User: Which surface does this minibinder cover on its target, a SprT-like domain-containing protein from Bacteroidota?
Target sequence: MTLLLQHSVIFKIVKPRKTKLGDFRAGLRGEKHQITVNGDLSPYSFLITTLHEFAHLITYESYGRKVAPHGEEWKHEYRKLLLPVVQSGHLPEDIEKVLMNSLIRVKAASCSDQHLHRVLLRYDVKSAPTPTLESLEKNSTFALNGKTFVKGKLRRTRFLCTDTETNRQYLVNALARVTEIKHGK
Starting binder: EEEEEAEKLAFLASLIFEIFLRFMRYRPENGISSEEAINVARALRAYVALLRFIARERRERERQ

Folding the sequences together gives this model.
């Protein structure tokens, strides 16, 4: 176990990706581990994303592939990194409250994750012109990932949206950044 | 056991600190508003608190 702690890690700040903010890739056959984090994040999102990926590294070093990536082992390591940061008193009060609540209420992760994301968006300098799906009016038309949708009803944390070309329905995250299509109405 | 845990934390703290300094360099060409500069400083201070916590735990173990 001690030998795994001595492995170097390659950390890269990368061009923004739409599907993920950070990534952990375990090294194989003597290769170094790799962590990547998007370069356009707010300072708070960058810090939190980096701690998230380091928790994956620590968990992998201790358990390998034998445990779930976001299981109890990962949650334990993440909390150990996060607690001193939250208790520092340097984070904005809104971020601190959401993170502290997440630390206390382990089982409310999905609901807390959306609250954390919403709070972190307040500090996103890139977000100014691009609305979230939840901010659009009911039945609005919007573009996302090269497809056009009509906004439907809220289902927990996602909106039921209809692809205008195929008529297939998809659940889209309420906080997804979308391009509103204002046409003839 | 406990000494291995402290070494893991010290390594991570040092690595995280260097990463945050590289993040600062990645941003300079975009310009920084005074509000963004305040947020950067606050995030860095929160990160330094993690480093101080880890360093304190390591010193306490060495004195035992």

Reply: Its two helices cover a largely hydrophobic surface. The first lies against target F11, F46 and F54, the second against Y44, L47, P84 and H90, and both reach P43. Every structure and outcome here reflects how a prediction model sees the interface, not a laboratory measurement. Below, "position" always refers to the binder, and labels such as F46 to the target.

User: What happens with F to Y at position 23 and L to R at position 50?

Reply: The modelled interaction gets stronger, and this mutant becomes the parent, the best design so far. Tyrosine keeps phenylalanine's contacts with P43 and F46 while adding a hydrogen bond to the L41 backbone. Arginine gives up leucine's packing on P84 and V85 and only grazes Q87. The new bond plausibly helps, but the binder also shifts, and neither mutation is tested alone.

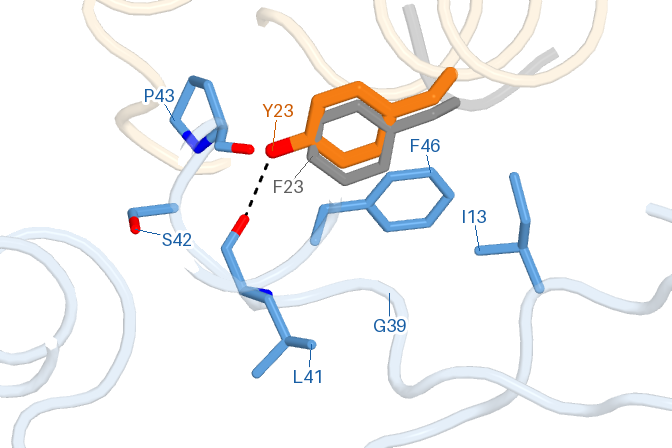
F to Y at position 23 near target L41, P43 and F46, with the old side chain gray, the new one orange and target residues blue. Each close-up shows one of several predicted models, with close polar atoms joined by dashes; a bond that most other predictions lack is treated as absent in the text.

User: And L to K at position 12 with E to R at position 36?

Reply: This mutant comes out far behind in the prediction. Lysine keeps F54 and I58 and forms a salt bridge with E61, but loses L81. Arginine trades glutamate's salt bridge with K126 for a hydrogen bond to the Y123 backbone. Charge on a hydrophobic patch or repulsion from K126 could be responsible.

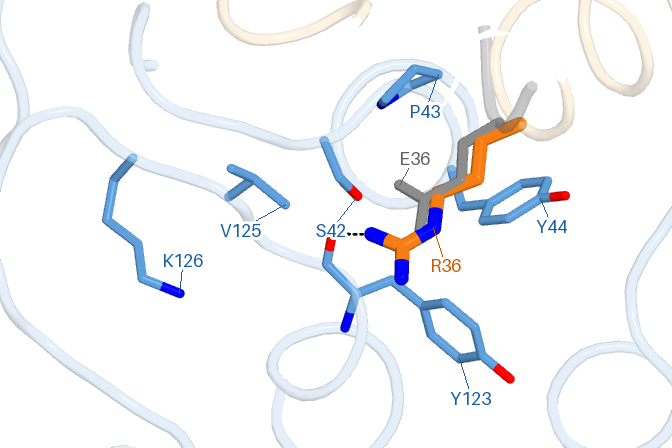
E to R at position 36, with target Y44, Y123 and K126.

User: What about A to K at position 43?

Reply: It is predicted to impair binding severely, and no reliable placement of the binder emerges. Alanine sits just within reach of V85, S88, H90 and L91, so a long, charged side chain probably lacks room.

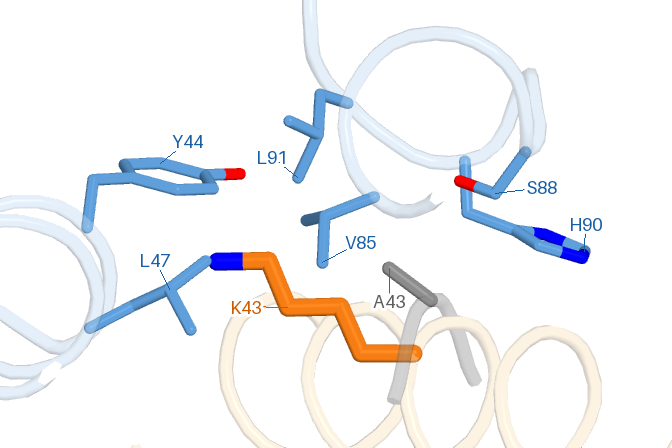
A to K at position 43, laid onto the parent's pose, with target V85, S88, H90 and L91.

User: How does E to D at position 36 fare?

Reply: The calculation favors it, making this the new parent. Aspartate still rests against P43, Y44 and Y123, but exchanges the K126 salt bridge for a hydrogen bond to Y44. The shorter side chain seems to position its carboxylate well for that tyrosine.

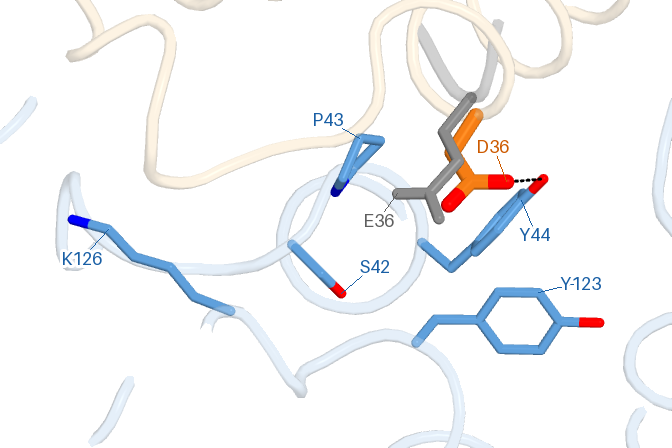
E to D at position 36, with target P43, Y44, Y123 and K126.

User: And F to M at position 20?

Reply: The modelled interaction gets much weaker. Phenylalanine spans P43 and F46, whereas methionine holds only F46. A flexible chain is probably a poor substitute for a broad, flat ring here.

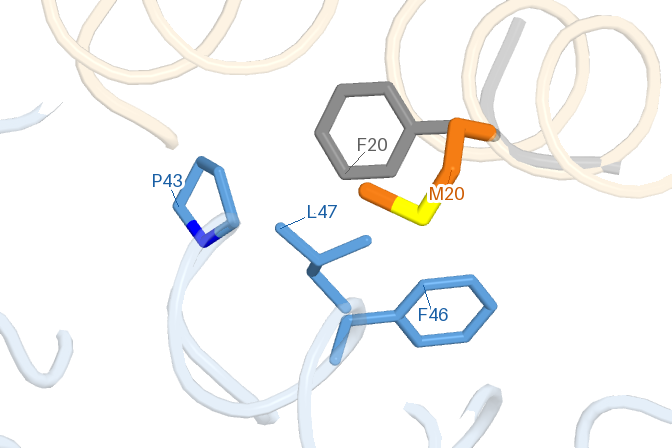
F to M at position 20, with target P43, F46 and L47.

User: What about L to E at position 9 with Y to W at position 47?

Reply: This mutant is superior by the score, and both mutations carry forward. Position 9 has no stable target contact either way. Tyrosine at position 47 touches P84, while the larger tryptophan also covers L81 and V85, although position 12 lets go of L81. Wider hydrophobic coverage is the likely explanation, but the pairing leaves that unproven.

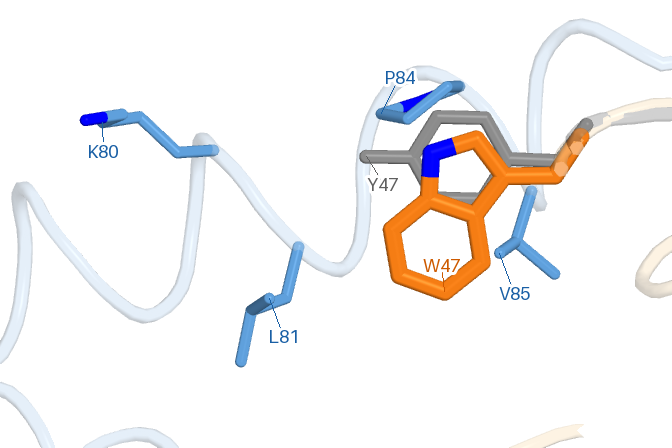
Y to W at position 47, with target L81, P84 and V85.

User: What does R to D at position 27 do alongside D to E at position 36?

Reply: The pair is strongly disfavored by the calculation. Position 27, in the binder's loop, merely goes from brushing G39 to brushing I13. The binder shifts, position 36 loses its hold on P43, Y44 and Y123, and positions 23, 32 and 37 leave P43. Glutamate made good contacts in an earlier parent, so its return alone may not explain this.

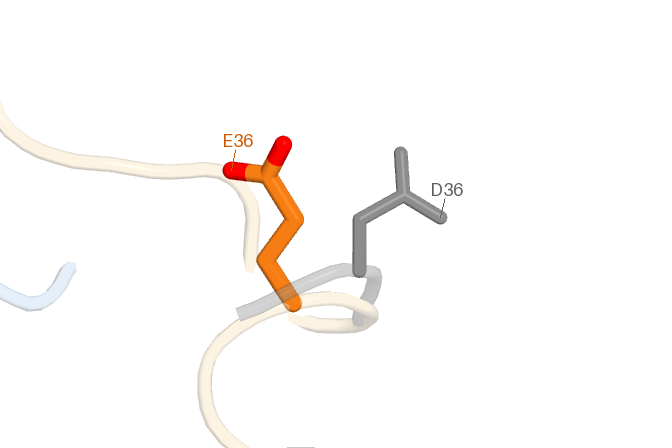
D to E at position 36, with the old binder laid onto the new pose and no target residue close enough to draw.

User: And L to Q at position 15?

Reply: The prediction is about level, so the parent stays. Glutamine touches L5 in place of leucine's F54, and positions 19 and 22 pick up contacts near the target's N-terminus. These may compensate, or the F54 contact may contribute little.

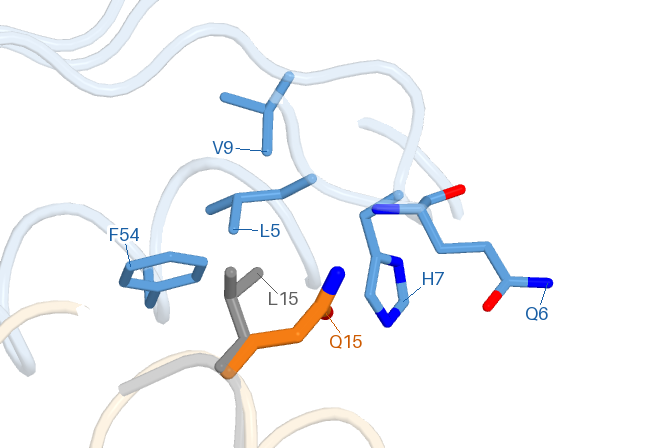
L to Q at position 15, with target L5, V9 and F54.

User: How about F to L at position 20?

Reply: This one is far inferior by the score. Leucine keeps F46 and gains L47, but P43 slips away from both positions 20 and 23. As with methionine, hydrophobicity alone appears insufficient without the ring that reaches P43.

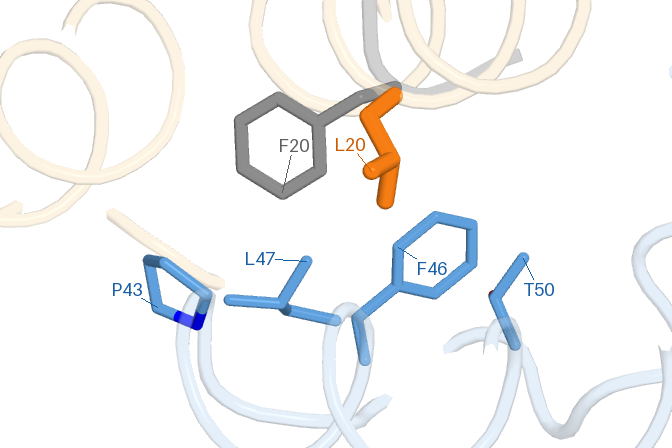
F to L at position 20, with target P43, F46 and L47.

User: What about I to T at position 19?

Reply: Predicted binding hardly changes, and the mutation is not kept. Threonine, branched like isoleucine but smaller and more polar, retains F11 and F54 while losing F46. A new hydrogen bond from position 22 to the F11 backbone may offset that loss.

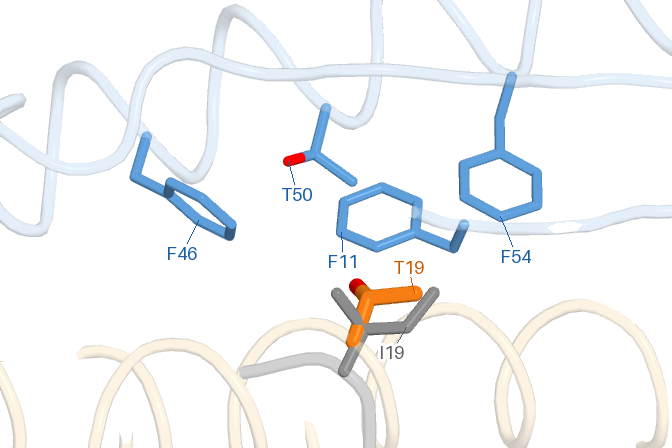
I to T at position 19, with target F11, F46 and F54.

User: And N to S at position 30?

Reply: The calculation shows no real preference, so the parent stands. Neither side chain at this loop position makes lasting contact with the target.

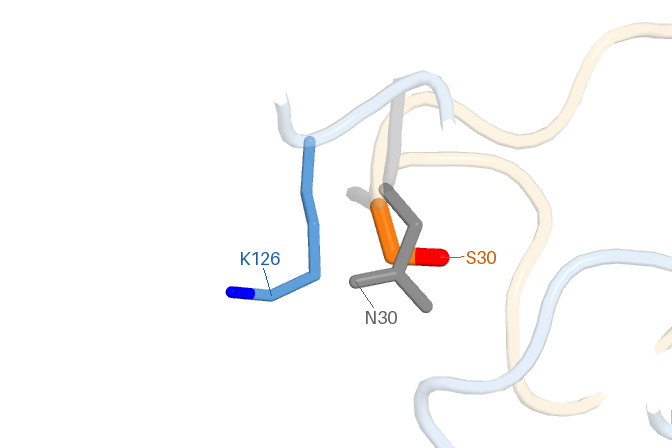
N to S at position 30, with target K126.

User: What happens with Y to H at position 23 and R to P at position 42?

Reply: Together they are predicted to impair binding greatly, leaving no trustworthy pose. In the parent, tyrosine bonds to the L41 backbone and lies against P43 and F46, while arginine rests on H90. Histidine may be too short for that bond, and proline may disrupt the second helix. Their effects cannot be separated.

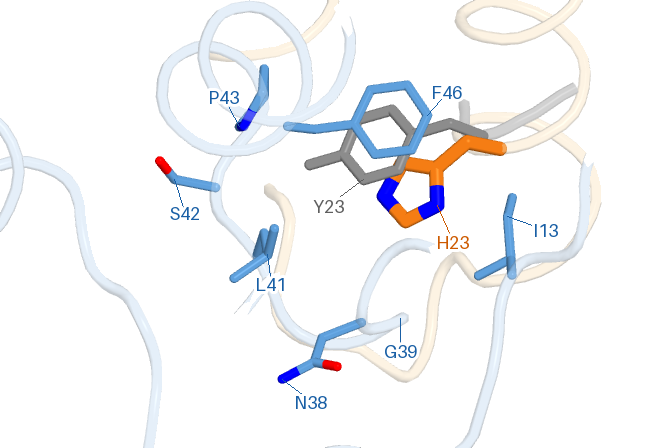
Y to H at position 23, with target L41, P43 and F46.

User: And Y to Q at position 23 with G to V at position 31?

Reply: The mutant comes out behind in the prediction. Glutamine touches I13 and F46 but loses P43 and the L41 hydrogen bond. Position 31 only skims V125 either way. Losing tyrosine's contacts is a plausible cause, though valine could also strain a loop where glycine offers flexibility.

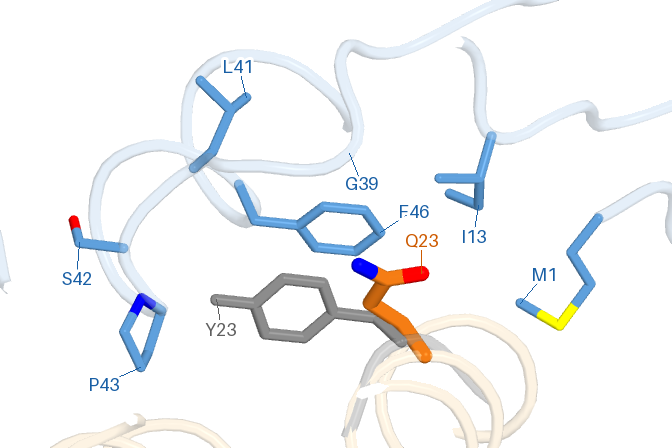
Y to Q at position 23, with target I13, L41, P43 and F46.

User: What about K to M at position 8 with Y to N at position 26?

Reply: The modelled interaction stays about as strong, and neither mutation is adopted. Methionine reaches L5, where lysine had no consistent partner, while asparagine loses tyrosine's contact with I13. Both contacts may be minor, or they may cancel.

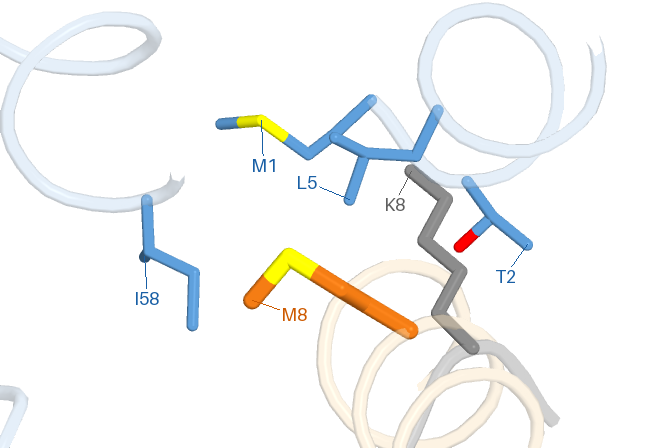
K to M at position 8, with target M1, L5 and I58.

User: And L to Y at position 15 with Y to F at position 26?

Reply: By the score it roughly ties the parent, which remains in place. Tyrosine at position 15 adds L5 and V9 to F54, while phenylalanine at position 26 loses I13. Touching more residues here brings no clear net gain.

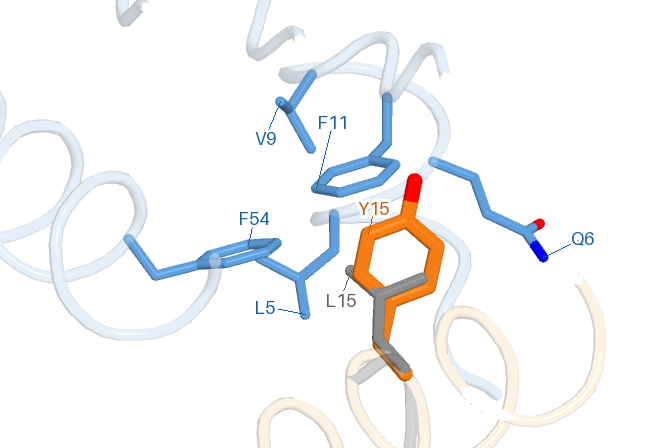
L to Y at position 15, with target L5, V9 and F54.

User: Which design is best overall, and what does this target want?

Reply: The best carries L to E at position 9, F to Y at position 23, E to D at position 36, Y to W at position 47 and L to R at position 50. It comes out far ahead of the start in the prediction, with a confidently modelled interface.
Final binder: EEEEEAEKEAFLASLIFEIFLRYMRYRPENGISSEDAINVARALRAWVARLRFIARERRERERQ

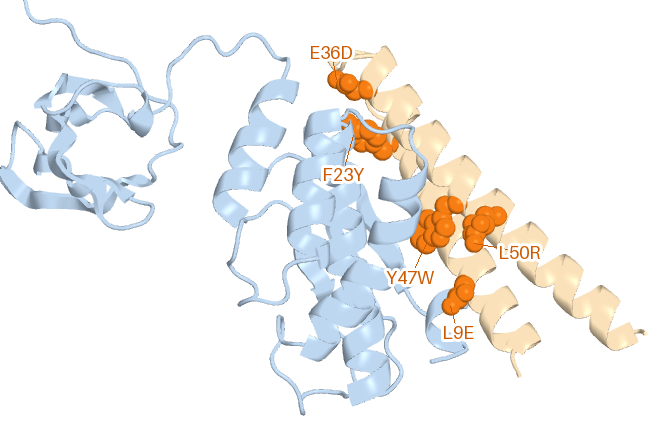
The final complex, with the target pale blue, the binder pale orange and side chains that differ from the start as orange spheres.

The predictions favor a close fit around P43, Y44 and F46: phenylalanine at position 20 and a short, acidic aspartate at position 36. With less certainty, since they arrive in paired mutations, they favor tyrosine at position 23 to reach the L41 backbone and tryptophan at position 47 to cover L81, P84 and V85. Hydrophobic side chains at positions 12 and 16 cover F54, while positions 8, 15, 19, 26 and 30 tolerate the substitutions tried.

The calculations argue against replacing the ring at position 20 with methionine or leucine, or crowding the small position 43 with lysine. Judging only from paired mutations, they also discourage positive charge at positions 12 and 36, aspartate at position 27, histidine or glutamine at position 23, and proline within the second helix.